A tryptophan marks this site on the phage gp6-like head-tail connector protein from Campylobacter. Near it lie a helix that mixes aliphatic and polar side chains and a loop rich in valine and isoleucine. The binder is a helical miniprotein of 88 residues. All the interfaces described are predicted, and every shift in binding is a computational model's assessment of them rather than a measurement.

Target sequence: MKLEILEGGDALFLTLDEVKSWLRVIGDEEDGLLKSLILAAEQFFENHTDRVLMPKKFRATFLNEAAILPKSPVIQISKPQNASVLWDRQTAQILGMTSGEVEFRAGYETIPQIIKIWALNKIASWYENRENVAVGTIVSKFDKSHIDVVLDQFKVRRF

Starting binder: SKLKKFAKKFNFDSDDDEEIDEQVDLLIDAIKEFAKTRDITEFQEILENVDKDDIKKLFKKVGKRLKKNGQKKLLYYLRAITILLFYN

Here is the predicted structure of the unmutated complex.
């Protein structure tokens, strides 16, 4: 199976104002760092859960395999039209296909607040260690796994 | 991977500007690929083969190049990659 991103992924899922309010940051001096923290939180969520956060359009290409869409939550399947779809929660399989292309959108059209609060807490943790991030020093003193446990409810189960 | 192969050849004590520029260019290409694919695997493979302090020095050189060239979006991705590699 081959996967391509066709559209999306350019917008930040949290605004700078949201992050600044959470961190009590004044001014624009740290905007670059804050943007990097937002990007990292988005990628962390997607790597941890196998879910897409900001909506994107994908093309999946299948070759002699079950056509299980590899990204969720699935918003819309635009190709093929009128496909028979097996839904498992927010994941999808195209029935009757073992080879071919599927074009679909996945992500959260409205991001659940619990994900936003998790992200703000994760960003705050990285921000508290920003001195080390800016100079590239490795500091692995903090076990942050306890704040990430809330993400387990969003993990994708594989067929 | 292309980057993993180059990691074994990196000369972190080099004074050769041309060799350093090649290493920086390779990393910039990898950052561009991460921006498209959102797959961190290539950078994780570097960590398996190269000392973390050497990687940080090279990332600093990449960051300076991106800042000088006004490539702000790639600079944000470089910092995000750094966080994902070192603060997970």
């Amino acid at each position: 199976m081959k996967l391509e991103i066709l559209e999306g992924g350019d917008a930040l899922f949290l605004t700078l104002d949201e992050v600044k309010s959470w961190l009590r940051v004044i001014g624009d001096e740290e905007d670059g760092l804050l943007k990097s923290l937002i990007l990292a939180a988005e990628q962390f969520f997607e790597n941890h859960t196998d879910r897409v956060l900001m909506p994107k359009k994908f093309r999946a290409t299948f070759l002699n395999e079950a056509a299980i869409l590899p990204k969720s939550p699935v918003i819309q399947i635009s190709k093929p039209q009128n496909a028979s779809v097996l839904w498992d929660r927010q994941t999808a399989q195209i029935l009757g296909m073992t080879s071919g292309e599927v074009e679909f959108r996945a992500g959260y059209e409205t991001i659940p607040q619990i994900i936003k609060i998790w992200a703000l807490n994760k960003i705050a943790s990285w921000y508290e260690n920003r001195e080390n991030v800016a100079v590239g020093t490795i500091v692995s003193k903090f076990d942050k796994s306890h704040i990430d446990v809330v993400l387990d409810q969003f993990k994708v189960r594989r067929f | 991977s292309k980057l993993k192969k180059f990691a074994k050849k990196f000369n972190f004590d080099s004074d050769d500007d041309e060799e350093i520029d090649e290493q920086v260019d390779l990393l910039i290409d990898a950052i561009k690929e991460f921006a498209k694919t959102r797959d961190i695997t290539e950078f994780q493979e570097i960590l398996e083969n190269v000392d973390k302090d050497d990687i940080k020095k090279l990332f600093k050189k990449v960051g300076k190049r991106l800042k000088k060239n006004g490539q702000k979006k790639l600079l944000y991705y470089l910092r995000a990659i750094t966080i994902l590699l070192f603060y997970n």

The tryptophan is target W126, the neighbouring helix includes G32 through N47, and the loop includes A134 through V139. The starting binder lays its fifth helix along the target helix and reaches W126 with I83 and Y87. Each candidate is made from the incumbent, the best design so far, and is compared with it. Changes are always to binder residues.

R38T is predicted to be strongly deleterious. From a binder loop, the arginine forms a salt bridge with target E42, hydrogen-bonds to the backbone of target G9 and rests against target Q43. With threonine there, the model finds no convincing way to dock the binder. A short, neutral side chain probably lacks both the reach and the charge to replace these links.

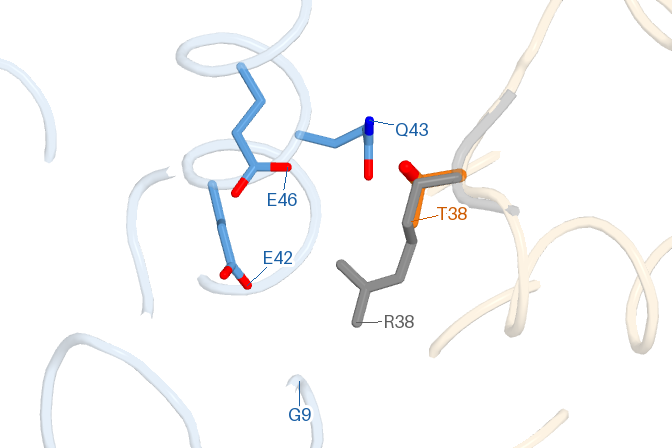
R38T laid onto the incumbent's pose, with the old side chain gray, the new one orange, and target G9, E42, Q43 and E46 blue. In every panel, a dashed line is a polar contact in that particular model; the description keeps to bonds found in a majority of the models.

I83E comes out far behind in the prediction. The isoleucine, on helix 5, sits among target L37, A40, W126 and V133, and the glutamate variant has no reliable placement. The likely cause is the cost of stripping water from a carboxylate and burying it among nonpolar groups with no countercharge.

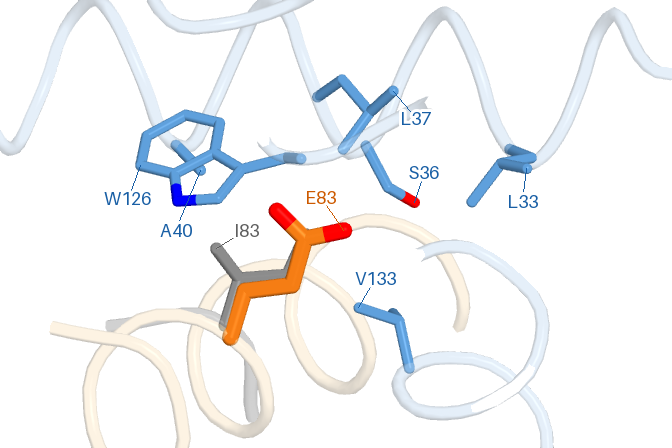
I83E overlaid on the incumbent's pose, near target L37, A40, W126 and V133.

R38E+Y76K+Y77F+N88V is expected to be a much weaker binder. It turns the partner of target E42 into a like charge and removes the tyrosine ring that lies on target G32 and K35. It also alters side chains that graze target L39 and touch target F44. No dependable complex emerges. Losing the arginine could be enough, given R38T, but the changes cannot be separated here.

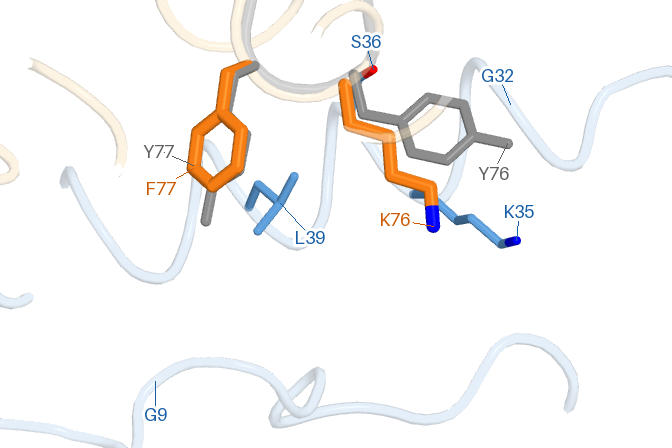
Y76K and Y77F overlaid on the incumbent's pose, beside target G32, K35, S36 and L39.

A80V is predicted to diminish binding. The alanine lies where helix 5 meets target L39 and A40, and valine leaves the docking uncertain. The helices seem to approach too closely here for a branched side chain.

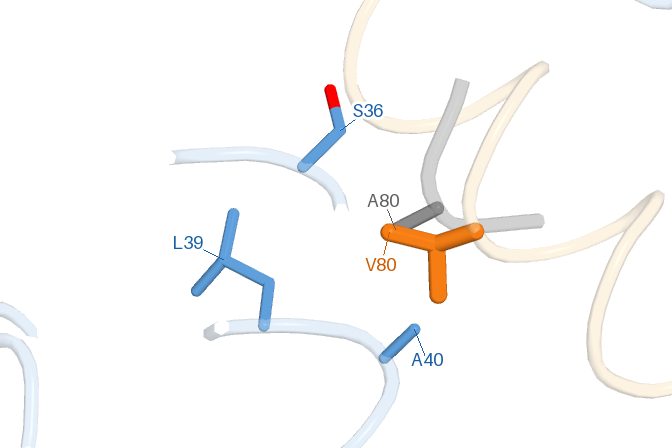
A80V with target S36, L39 and A40.

K60E+L75E+I83Y+F86W is far inferior by the score. Glutamates replace a lysine that rests on target V135 and a leucine that skims target S36. Tyrosine brings bulk and a hydroxyl to the patch beside target W126, while tryptophan replaces a phenylalanine with no consistent target contact. The model cannot settle on a bound arrangement. Crowding at binder position 83 is plausible, though the added acids may also matter.

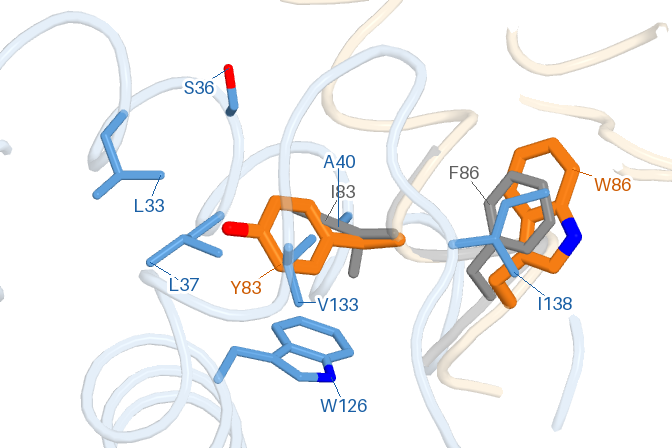
I83Y and F86W among target L37, A40, W126, V133 and I138.

K52Y+K60I+Y76M+F86W is predicted to be roughly neutral. Binder Y52 and W86 both gain contact with target I138, and the tyrosine also hydrogen-bonds to its backbone. In exchange, binder K56 loses its hold on that residue, and I60 only brushes target V135. Binder M76 keeps the contact with target K35 and the backbone hydrogen bond to target S36. Gains and losses may simply cancel, and the starting design remains the incumbent.

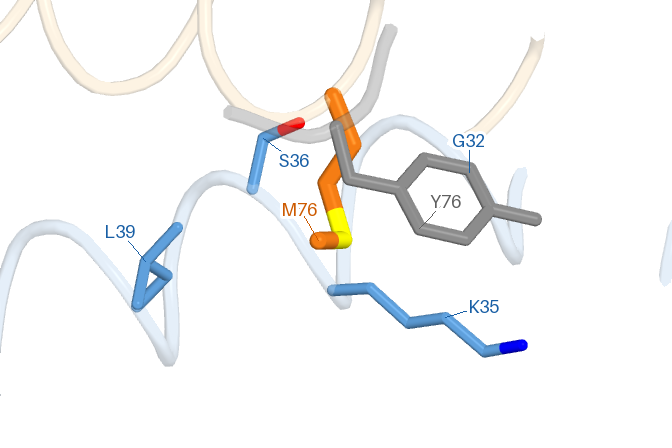
Y76M against target G32, K35, S36 and L39.

K56A is predicted to boost binding greatly, and it becomes the incumbent. This helix 4 position touches target I138 as either lysine or alanine, so the differences appear elsewhere. Binder R79 gains a hydrogen bond to the backbone of target A134. Binder Y87 picks up target V139 while losing its bond to the backbone of target N132, and binder N88 trades contact with target F44 for a bond from its own backbone to target K122. Removing a long, charged side chain may let the target loop settle more comfortably against the binder.

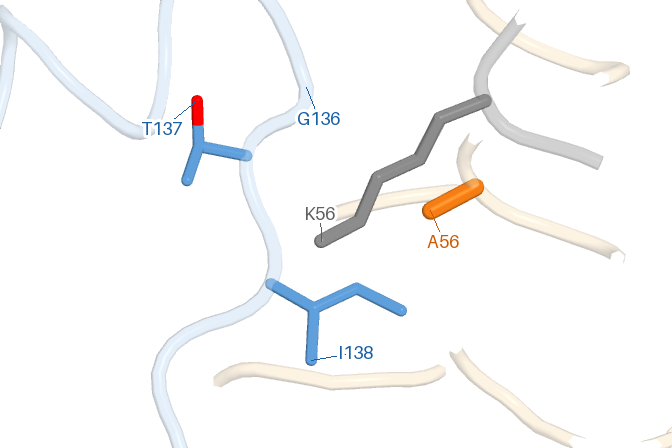
K56A beside target G136, T137 and I138.

K5E+T82S+I83L+Y87Q comes out ahead in the prediction, and the whole set is carried forward. Binder S82 hydrogen-bonds to the backbone of target G136, where threonine only made contact. Leucine keeps the isoleucine's partners, target A40, W126 and V133. Binder Q87 gives up some of the tyrosine's nonpolar contact but stays on target V139 and bonds to W126 through its side chain. Binder E5 is off the interface.

Farther away, binder T37 engages target I5 and K56, and binder R38 bonds to the backbone of target A11, while the recently gained bonds from binder R79 and N88 disappear. Better polar pairing around the target loop could contribute, but no single change can take the credit.

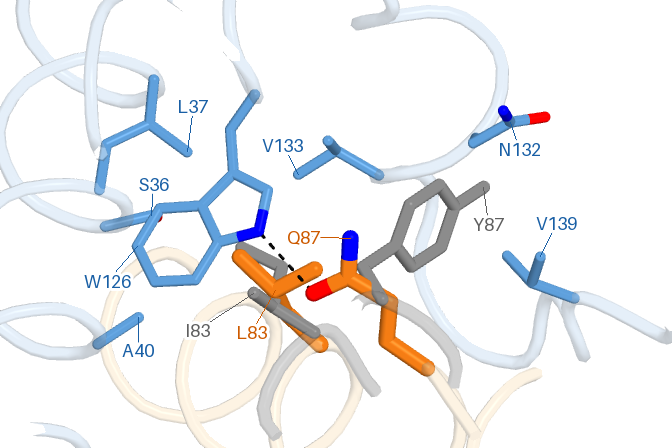
Y87Q and I83L with target A40, W126, N132, V133 and V139.

D53Y+F59N+Y77F+F86M is predicted to be highly deleterious. Binder D53 and F59 only graze the target loop, and Y77 lies on target L39. Binder F86 has by now a larger role, covering target G136 and I138 and pairing backbone to backbone with V139. The candidate yields no trustworthy complex. Methionine may support the loop less well than a broad ring, and asparagine at 59 could loosen the binder's own core.

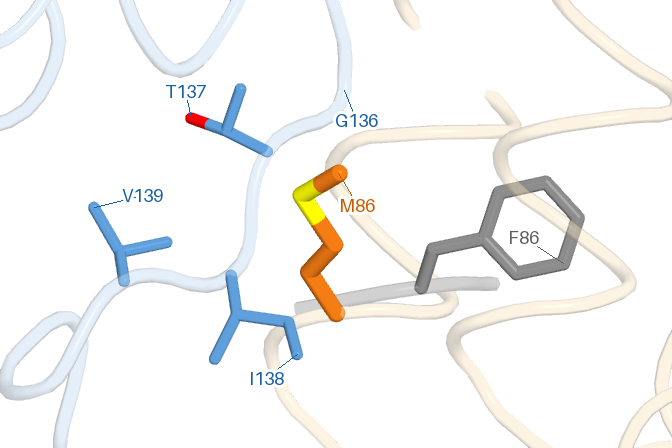
F86M along target G136, T137, I138 and V139.

I40V+K60R+Y77F+R79K falls far behind in the prediction. Each change is chemically conservative, yet each alters a contact, and the binder can no longer be placed with confidence. In the incumbent, I40 meets target Q43, K60 meets target G136, and Y77 meets target L39. Binder R79 lies across target L33, S36 and V135 and hydrogen-bonds to S36 and the G32 backbone. Lysine keeps the charge but lacks the flat, branched hydrogen-bonding group, which may be part of the trouble.

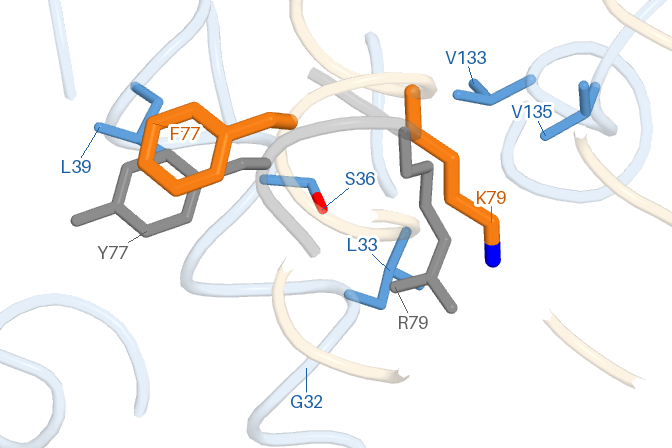
R79K and Y77F near target G32, L33, S36, L39 and V135.

L83I, on its own, is predicted to diminish binding sharply. The restored isoleucine touches the same target residues, A40, W126 and V133, but the binder shifts. Its F86 gains target V139 and its Q87 gains target F44, while T37 and R38 lose their links to target I5, K56 and A11. Branching nearer the backbone may, in this sequence context, tilt the binder enough to loosen a distant part of the interface.

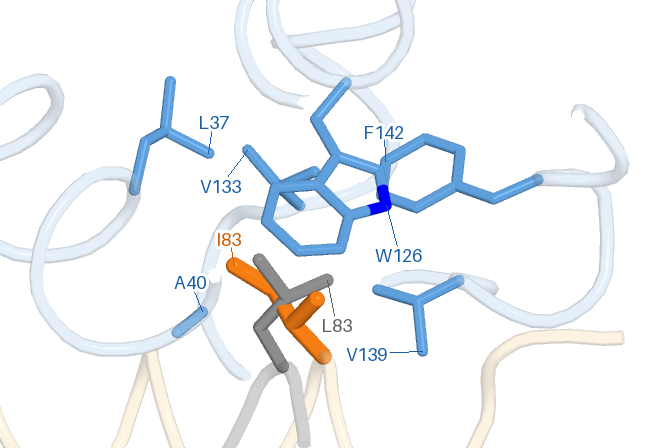
L83I surrounded by target L37, A40, W126, V133, V139 and F142.

D39Q+K60N+L78I+Q87M is expected to bind much more weakly. The original residues touch target I5, G136, V135 and V139, respectively, and methionine cannot reproduce the glutamine's hydrogen bond to target W126. Several supports for the target loop are thus altered together, but without a credible docked structure the cause stays open.

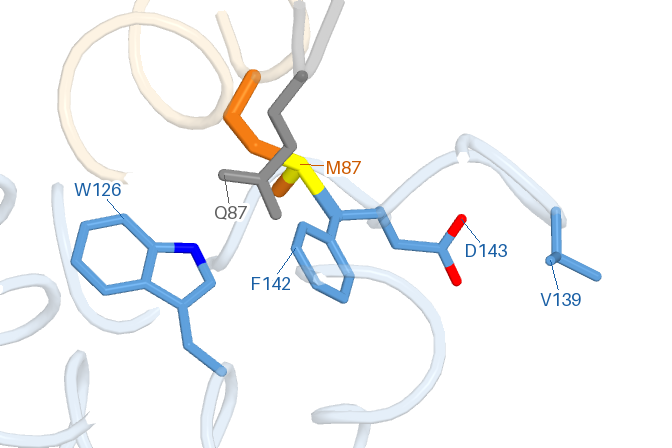
Q87M with target W126, V139, F142 and D143.

Q44K+G63A+R79M+L83I is inferior by the score. The binder adopts a different orientation, in which M79 lies on target R130, V133 and F142, away from the arginine's partners G32 and S36. Binder I83 keeps target W126 but exchanges A40 and V133 for F142. Binder K44 bonds to target Q43, and A63 just reaches target V133. The rearrangement suggests that R79 helps hold helix 5 in register, although that change is not isolated.

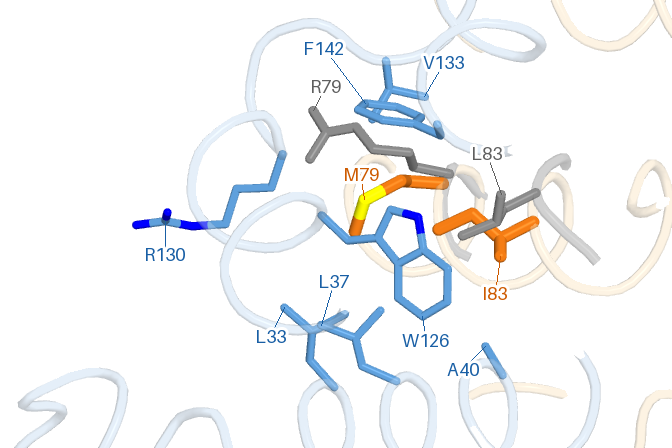
R79M and L83I with the old binder laid onto the new pose, near target W126, R130, V133 and F142.

I40L+A56K+S82T+L83I is predicted to be deleterious. Binder L40 loses target Q43 and barely reaches N47. The returning lysine only skims the target loop that alanine sat against, and T82 lacks the serine's bond to target G136. Binder I83 keeps the local contacts, but T37 and R38 lose the same links as with L83I alone. The result fits a preference for small side chains facing the loop, without proving it.

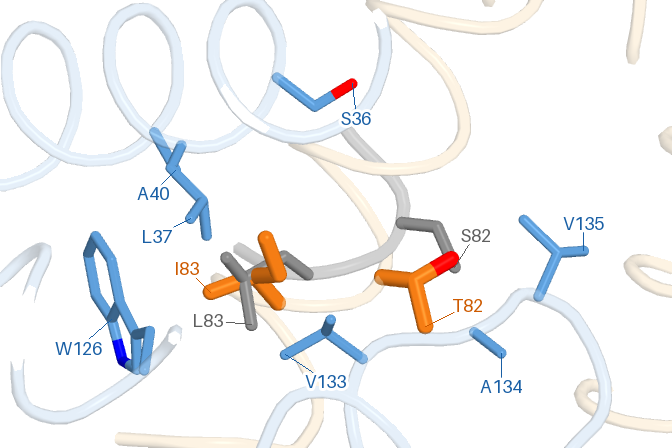
L83I and S82T beside target A40, W126, V133, A134 and V135.

With R79I+S82T+L83I+Q87N, predicted binding drops steeply. The set puts three beta-branched residues, which tend to suit helices less well, into helix 5. It also removes the arginine's bonds to target G32 and S36 and shortens the amide that reaches target W126. Any of these could explain why no well-defined complex is found.

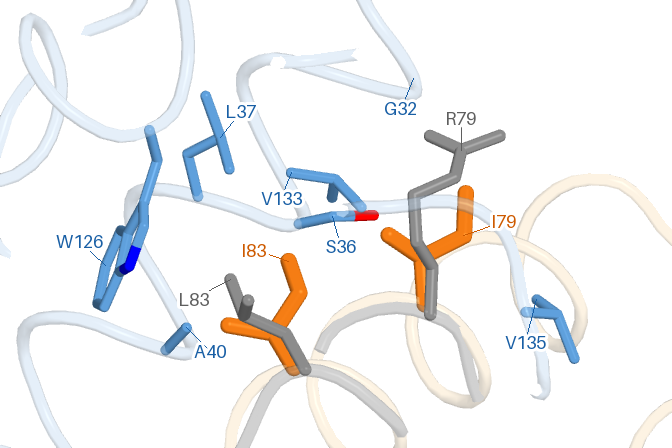
R79I and L83I overlaid on the incumbent's pose, with target G32, S36, A40, W126 and V135.

Q44K+G63A+L75F+L83I is predicted to be beneficial and becomes the incumbent. Binder A63 and F75 both press on target V135, from positions that had no steady contact, and binder F59 and S82 close in on the same valine. Binder K44 rests on target N47, I83 keeps target A40, W126 and V133, and Y76 loses target L39.

A fuller hydrophobic enclosure of V135 is the likeliest explanation, though it belongs to the set as a whole. The same set with R79M in place of L75F came out behind, which points to adding the ring, keeping the arginine, or both. Isoleucine at 83, so costly alone, is accommodated in this company.

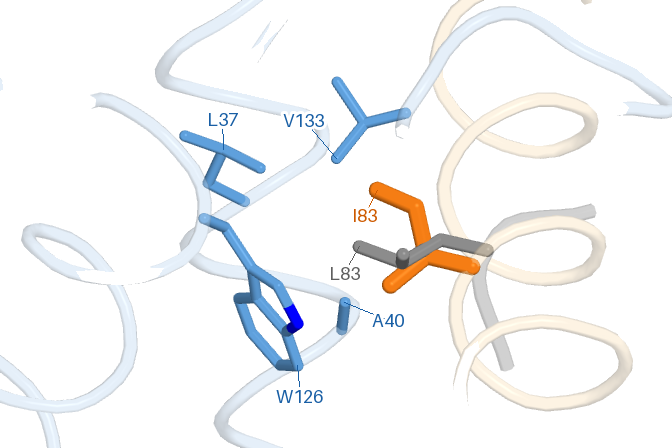
L83I against target L37, A40, W126 and V133.

F75I+L78H+L84I+Q87E comes out far behind in the prediction. Binder I75 no longer holds target V135, F59 and S82 also let go of it, and a more polar histidine replaces the leucine beside it. Binder A56 loses target G136, while I84 keeps target A40, Q43 and F44. Binder E87 leaves target N132 and V139 for F44 and W126, with a hydrogen bond to the tryptophan and a salt bridge to target K122. These new polar links apparently cannot offset the loosened packing around the loop.

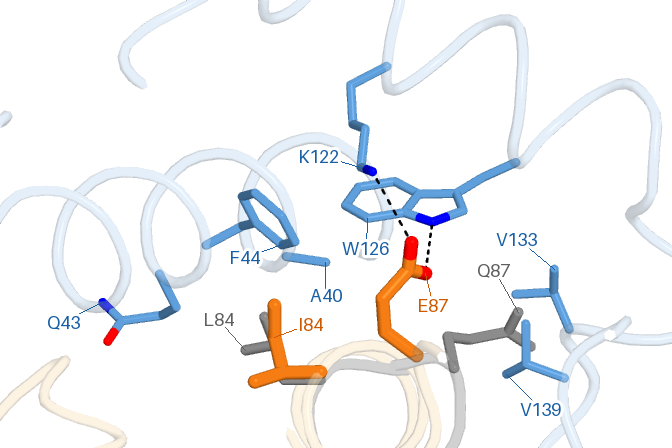
Q87E and L84I with target A40, Q43, F44, K122 and W126.

The best design overall is the one produced by Q44K+G63A+L75F+L83I. Relative to the start it carries K5E+Q44K+K56A+G63A+L75F+T82S+Y87Q, with position 83 back at isoleucine. Its interface is modelled with confidence, and it is expected to be a far stronger binder than the starting design.

Final binder: SKLKEFAKKFNFDSDDDEEIDEQVDLLIDAIKEFAKTRDITEFKEILENVDKDDIAKLFKKVAKRLKKNGQKKLFYYLRAISILLFQN

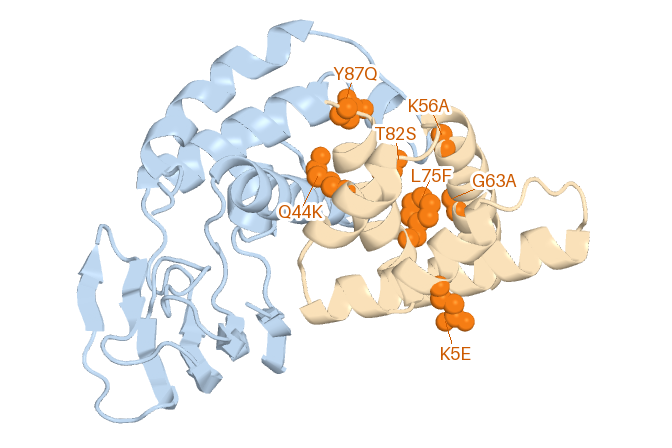
The whole final complex, with the target pale blue, the binder pale orange and the side chains that differ from the start as orange spheres.

The predictions favor a binder that fits closely along the target helix while wrapping the target loop. On helix 5, that means a small alanine at 80 against target L39 and A40, and aliphatic side chains at 83 and 84 toward target W126 and F44. The choice between leucine and isoleucine at 83 depends on the surrounding sequence. Arginine is favored at 38, opposite target E42, and apparently at 79, by target G32 and S36, although 79 is only changed in combination.

Around the target loop, the clearest preference is alanine over lysine at binder position 56. Combined changes also support nonpolar F59, A63, F75 and L78 around target V135, serine at 82 for the G136 backbone, an aromatic ring at 86 over target I138, and glutamine at 87. The predictions argue against shortening R38, enlarging A80, burying a charge at 83 or thinning the cover over target V135. Even conservative swaps call for a look at the whole interface, since local contacts can survive while distant ones are lost.